Design review of a minibinder against a Roadblock/LC7 domain protein

The starting design was a 65-residue helical minibinder, modelled with two helices and their connecting loop against a Roadblock/LC7 domain protein from unclassified Methanomassiliicoccales. All structures and effects described here were predicted, and none rests on a binding measurement.

Target: MQDVAKLNNVVVKLSKMDSVVNVYASSRAGVFALGAAPKMTDRAMISAITSMMLGAAEQIGREMGDELNHVTLHLNDSCMVILGVGNKHLIGMVLDRSADPDKVAKEAISIIAQA

Starting binder: MTEEERERAYRHYLEFYRLTEEAYREWKEAARKGELPEEFAEEALAGFRRALRQIRAILEALERM

A model of the two together, with the target as the first chain:
Amino acid sequence: MQDVAKLNNVVVKLSKMDSVVNVYASSRAGVFALGAAPKMTDRAMISAITSMMLGAAEQIGREMGDELNHVTLHLNDSCMVILGVGNKHLIGMVLDRSADPDKVAKEAISIIAQA
Amino acid sequence: MTEEERERAYRHYLEFYRLTEEAYREWKEAARKGELPEEFAEEALAGFRRALRQIRAILEALERM
């Protein structure tokens, strides 16, 4: 996904999924690009933090001889799914507490691949 | 940090700089074409310029080691 218009379309489509509260896209350099960051957060800071988390998780996958699928954060009242999009971007998704993050990630990866 | 580790880090951040610059150019072109809401475009472009400065500072620090 290297086309900005395609990235925007993906973010819009993901935001309509059940159990998805917020969706944003950032560069892998931690630049907030578009979408809706988690409520009451600094979207520049969240973008920087999630880019660092994704990079670290990808390195762990490489060390294990594997490939990262996604990152999930389980918070008390919600969770987040973080996905790489090509070699330059990422998508962050905030899900409500009832969500199945692995199912959401699988559907999101499918949507990203079709764009 | 060993010399080998420093050179490996330098190559990593140089590639990261190049990829970030490519993304910046793509976002700048999309903004020029009016393909993004203006509020996102202005913030993203400023963010990319800031990120490129930060990566360059890392590259310069690695050069001084």

In helix 1 of the binder, F16 and T20 lay against the target loop around A29, while L19, E22, A23 and E26 surrounded target K88. Binder W27, A30 and loop residue L36 gathered around target V4. From helix 2, F40 and F48 covered the target's S27–G35 stretch, and E43 paired with target R43. Each mutant was compared with its parent, the best design up to that point.

Mutant 1. F40L+E43K changed two residues in helix 2, where F40 had packed against target F32, L34 and G35, and E43 had formed a salt bridge with target R43. The pair was expected to weaken binding greatly. The mutant found no reliable placement on the target. A smaller hydrophobic group and a positive charge facing arginine were both plausible causes, but this comparison could not separate them.

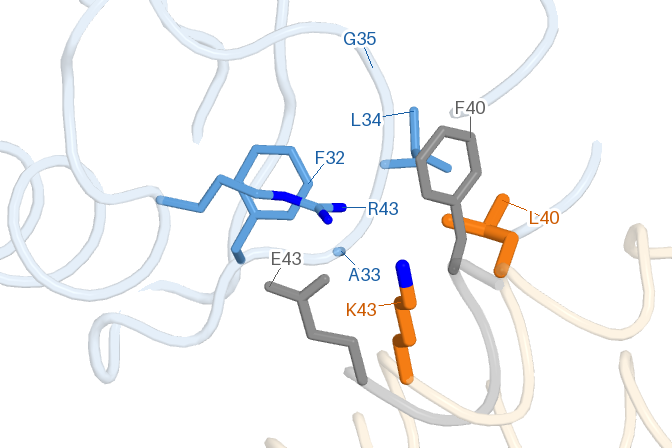
F40L+E43K near target F32, L34, G35 and R43, with old side chains in gray, new ones in orange and target residues in blue. Each close-up shows one of several predicted models, with close polar atoms joined by dashes; the text follows the consensus of the predictions, so the two can differ.

Mutant 2. L36V shortened a loop residue that had rested on target V4. Introducing it raised the predicted affinity, and this mutant became the parent. V36 only grazed V4, while neighbouring binder E35 gained contact with target A5. The smaller side chain may have let the loop settle more comfortably against the target helix.

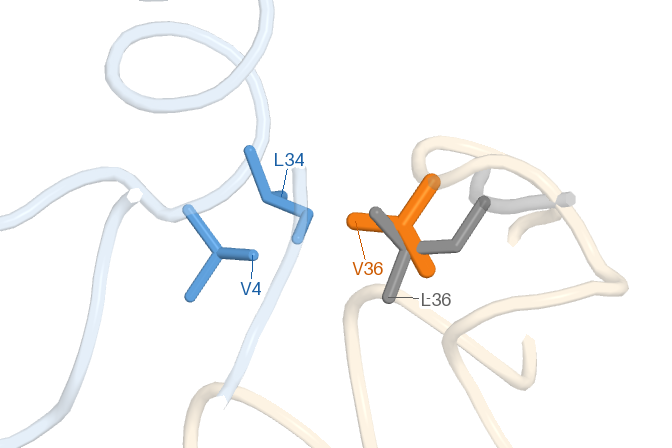
L36V beside target V4 and L34.

Mutant 3. F40L, now alone, replaced the ring that had covered target F32, L34 and G35. Upon this mutation, the complex was predicted to form far less readily. Leucine kept only the contact with L34. Hydrophobicity alone was apparently insufficient on a patch that a broad, flat ring could span.

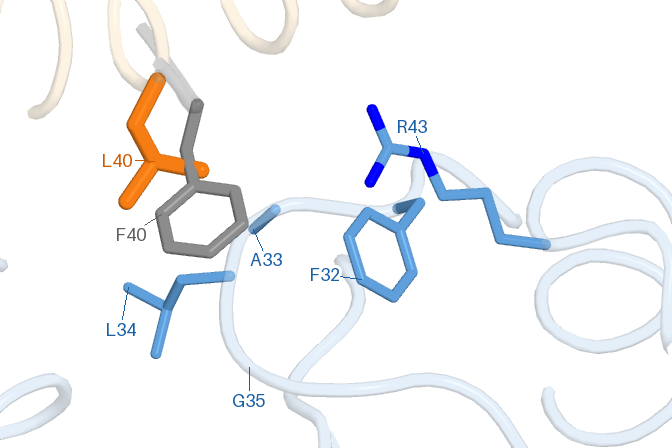
F40L against target F32, A33, L34, G35 and R43.

Mutant 4. F48Y added a hydroxyl to the helix 2 ring that had packed on target S27 and V31. Versus the parent, this mutant was predicted to be a much weaker binder. Y48 kept both contacts and formed a hydrogen bond to target H89, and binder V36 packed on target V4, so the contacts did not explain the loss. One possibility was that the new bond failed to repay the cost of removing water from the hydroxyl.

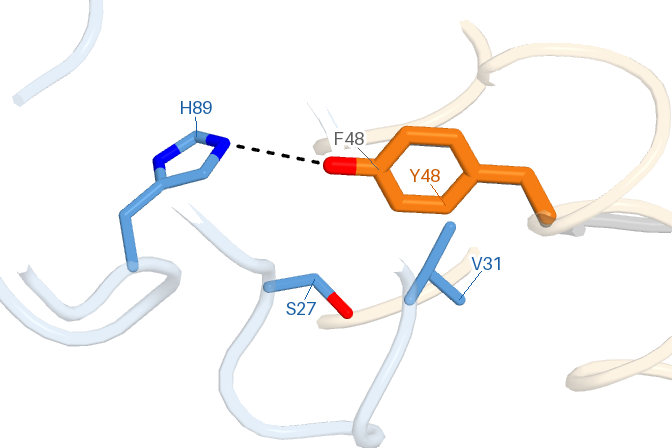
F48Y with target S27, V31 and H89.

Mutant 5. W27L replaced the helix 1 tryptophan that had touched target V4, A33 and L34 and hydrogen-bonded to target H89. Modelled binding worsened sharply, and the binder's position became uncertain. Leucine has neither a broad ring nor a hydrogen-bond donor in its side chain, and it probably left this site poorly filled.

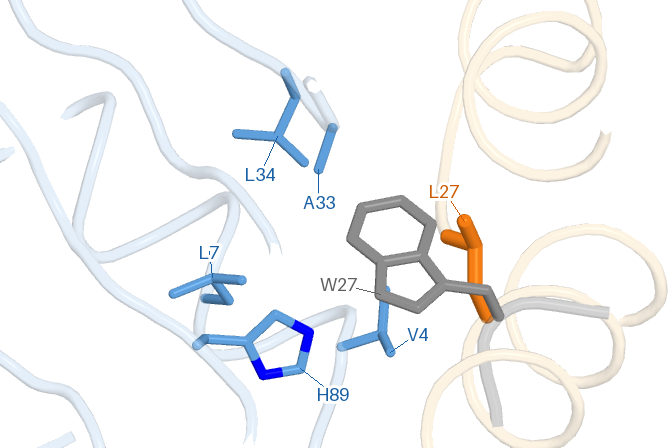
W27L, overlaid on the parent's pose, near target V4, A33, L34 and H89.

Mutant 6. F48T put a small polar residue in place of the ring lying on target S27 and V31. In a word, the prediction was worse. Threonine lost S27 and scarcely reached V31, suggesting that it was too short to cover this part of the strands.

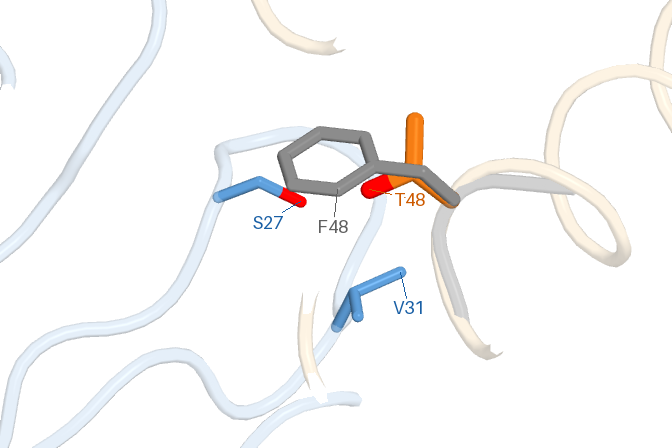
F48T opposite target S27 and V31.

Mutant 7. E22Q+A44Y altered both helices. E22 had packed against target K88 and formed a salt bridge with it, while A44 had lightly brushed target V31, F32 and A33. The combination was expected to weaken binding severely, and no dependable complex emerged. Glutamine removed the charge pairing, and tyrosine may have been too large for the space above the strands; either could have been responsible.

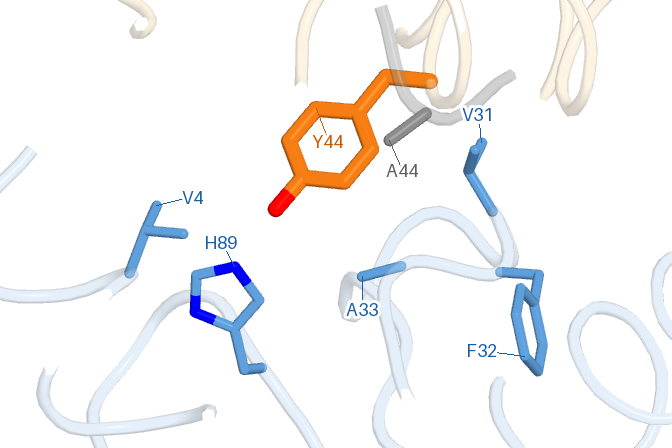
A44Y near target V31, F32, A33 and H89.

Mutant 8. F48I offered a branched hydrophobic side chain where phenylalanine had contacted target S27 and V31. Introducing it lowered the predicted affinity. I48 held V31 but lost S27, although binder V36 and A44 gained packing on target V4 and A33, respectively. With the tyrosine and threonine results, this suggested that the site preferred a side chain with both the reach and the nonpolar character of phenylalanine.

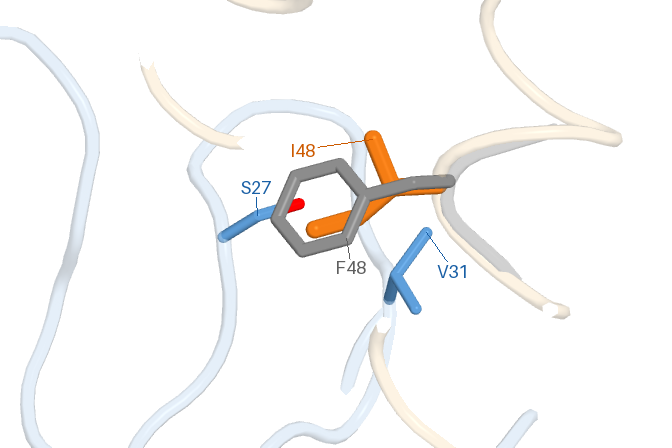
F48I next to target S27 and V31.

Mutant 9. E22Y exchanged the glutamate that had lain against target K88, pairing with its charge, for an aromatic residue. The complex was predicted to form much less readily, with no well-defined arrangement of the two chains. A ring can lie along a lysine side chain but cannot balance its charge, so the lost salt bridge was a likely cause.

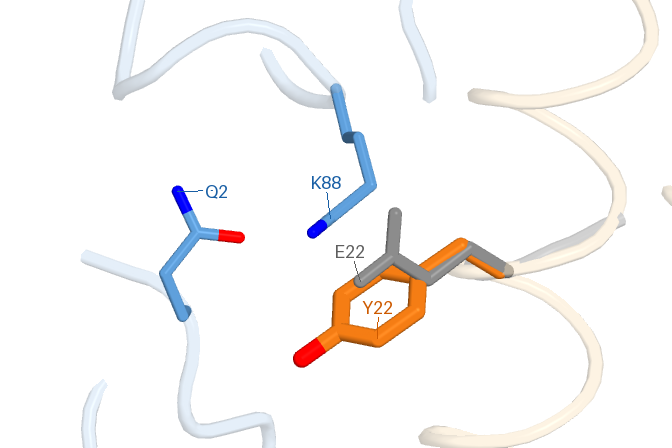
E22Y, superimposed on the parent's pose, with target Q2 and K88.

Mutant 10. A30I enlarged the helix 1 alanine that had packed on target V4. Compared with the parent, this mutant was probably far weaker at binding, according to the model. It did not dock convincingly. Alanine's methyl group already reached V4, so the bulkier isoleucine may have pushed the two helices apart.

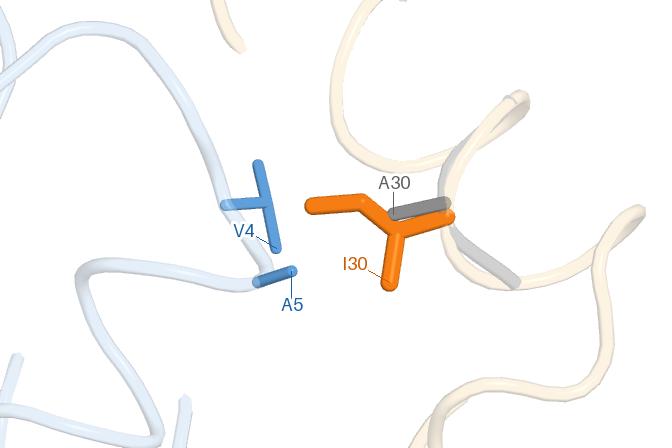
A30I, placed on the parent's pose, beside target V4 and A5.

Mutant 11. W27Y+E35D changed helix 1 and the loop together. W27 had packed on target V4, A33 and L34 and hydrogen-bonded to H89; E35 had touched target A5 while sitting near the like charge of target D3. Predicted binding improved, and both mutations passed into the new parent. Y27 kept V4 and A33, gave up L34 and H89, and formed a hydrogen bond to the A33 backbone. D35 only skimmed target N8 and was no longer close to D3, while binder F40 traded target G35 for R43. The backbone bond or reduced repulsion could have helped, but neither mutation was tested alone.

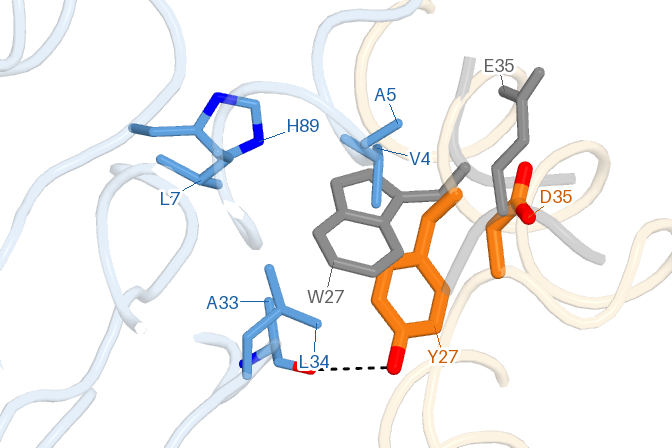
W27Y+E35D among target V4, A5, A33, L34 and H89.

Mutant 12. E22W placed a large ring at the position that had formed a salt bridge with target K88. The predicted result, put briefly, was much worse. Tryptophan did pack against K88, but without the ionic pairing. As with tyrosine, the likely lesson was that aromatic surface could not substitute for negative charge here.

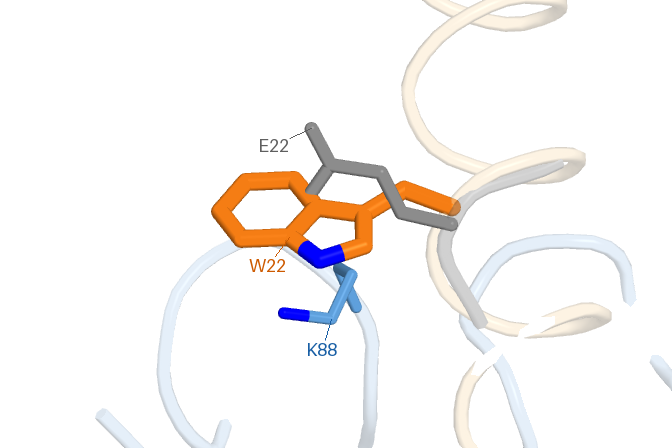
W22 and the glutamate it replaced in E22W, alongside target K88.

Mutant 13. E26V removed the other helix 1 glutamate paired with target K88, one that also lay close to negatively charged target D3. It was expected to weaken binding substantially, and the model gave no trustworthy binding mode. Any relief from repulsion by D3 was apparently outweighed by losing the salt bridge.

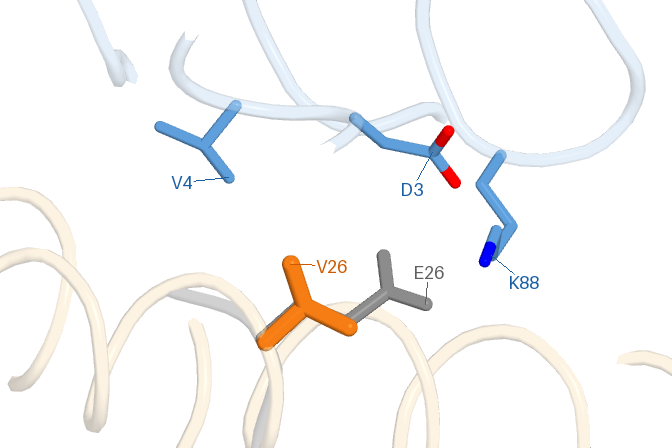
E26V, overlaid on the parent's pose, near target D3, V4 and K88.

Mutant 14. F16Y+L19A changed two helix 1 residues: F16 had packed on target R28 and A29, and L19 on target N87 and K88. Introducing the pair reduced the computed affinity. Y16 kept A29 and hydrogen-bonded to the R28 backbone, A19 made only glancing contact with N87 and K88, and binder E22 gained packing on K88. Lost leucine packing may have outweighed the new bond, though the tyrosine could also have been at fault.

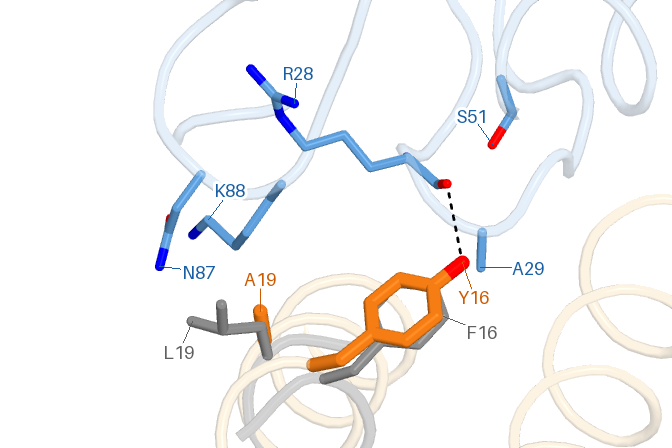
F16Y+L19A with target R28, A29, N87 and K88.

Mutant 15. E26Y put an aromatic residue where glutamate had paired with target K88 near target D3. Upon this change, the modelled complex formed far less readily and had no settled geometry. Small valine and large tyrosine had fared alike, which pointed to the missing charge more than to size.

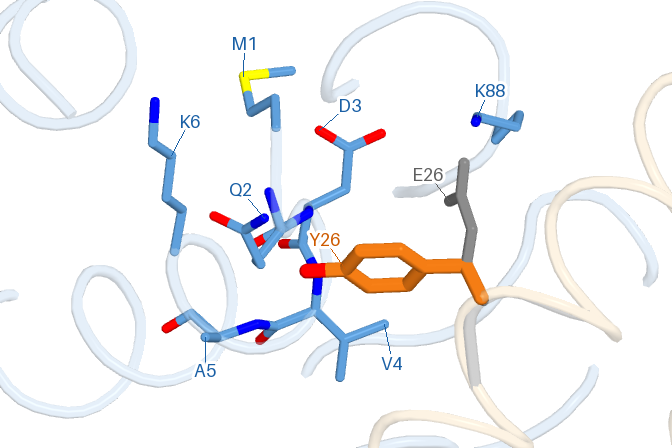
E26Y, superimposed on the parent's pose, near target Q2, D3, V4 and K88.

Mutant 16. K28E reversed the charge of a helix 1 residue that had made no persistent contact with the target. The mutant was predicted to bind about as well as the parent, which was retained. E28 also stayed clear of the target, presumably leaving its charge with little influence on the interface.

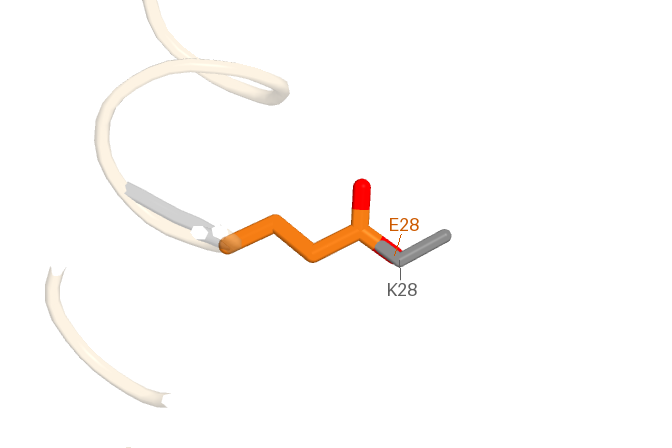
K28E, with no target residue near enough to be drawn.

Mutant 17. E26W+Y27F altered adjacent helix 1 residues. E26 had paired with target K88 near D3, and Y27 had packed on target V4 and A33 and hydrogen-bonded to the A33 backbone. Computed binding worsened greatly, leaving the docking unresolved. Both the salt bridge and the bonding hydroxyl were removed. Since other E26 replacements had been as damaging on their own, this said little about phenylalanine at position 27.

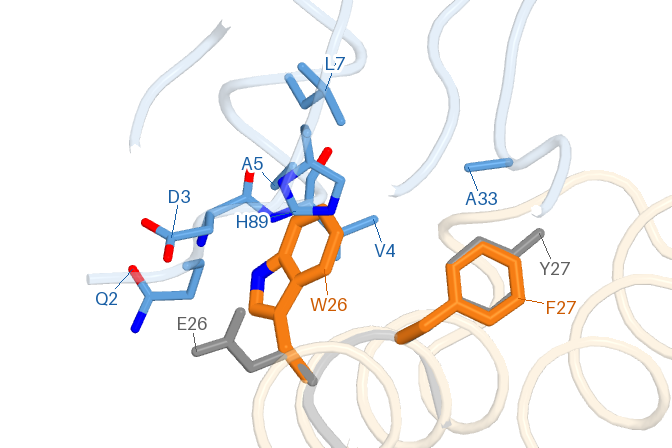
E26W+Y27F, placed on the parent's pose, near target D3, V4, A33 and H89.

Mutant 18. A41H enlarged a helix 2 residue that had had no lasting target contact. In a word, the prediction was better, and the mutation was kept. H41 made no stable contact either, but binder D35, F40 and E43 gained packing on target A5, G35 and R43, respectively. The effect was probably indirect, perhaps a small shift in the loop and the start of helix 2.

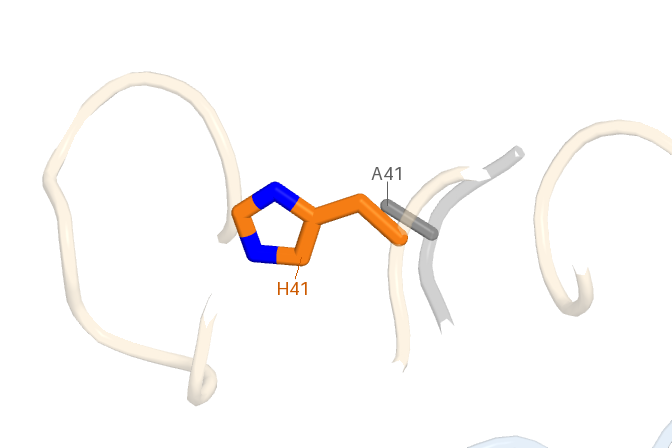
A41H, with no target residue within drawing range.

The best design overall was mutant 18, carrying W27Y+E35D+L36V+A41H. It was predicted to bind far better than the starting design, and its interface was modelled with confidence.

Final binder: MTEEERERAYRHYLEFYRLTEEAYREYKEAARKGDVPEEFHEEALAGFRRALRQIRAILEALERM

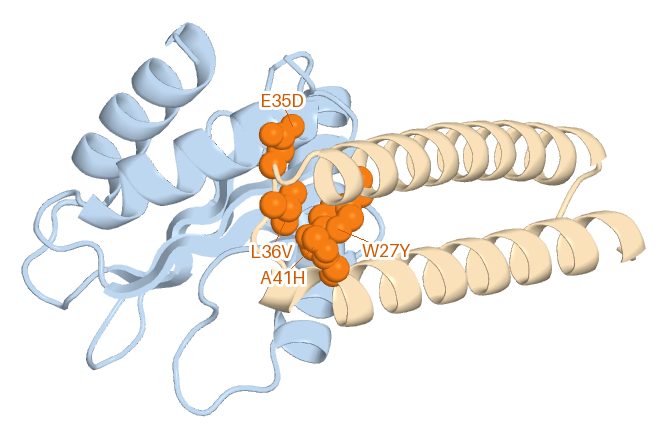
The final complex, with the target in pale blue, the binder in pale orange and side chains that differ from the start as orange spheres.

For this target, the predictions favored a pair of glutamates, at binder positions 22 and 26, around target K88, together with aromatic coverage of the S27–G35 stretch. Phenylalanine was preferred at 40, over target F32, L34 and G35, and at 48, over S27 and V31. Position 27 suited an aromatic residue able to donate a hydrogen bond, with tyrosine reaching the A33 backbone in the best design. Near target V4, alanine at 30 and valine at 36 were favored over the larger residues compared with them. F16, L19, E43, A44 and the new D35 were reasonable to keep, although their individual contributions were never isolated, and histidine at 41 appeared to help without touching the target. The predictions argued against uncharged replacements for either K88 partner, leucine at 27 or 40, added bulk at 30, and a smaller or hydroxyl-bearing side chain at 48.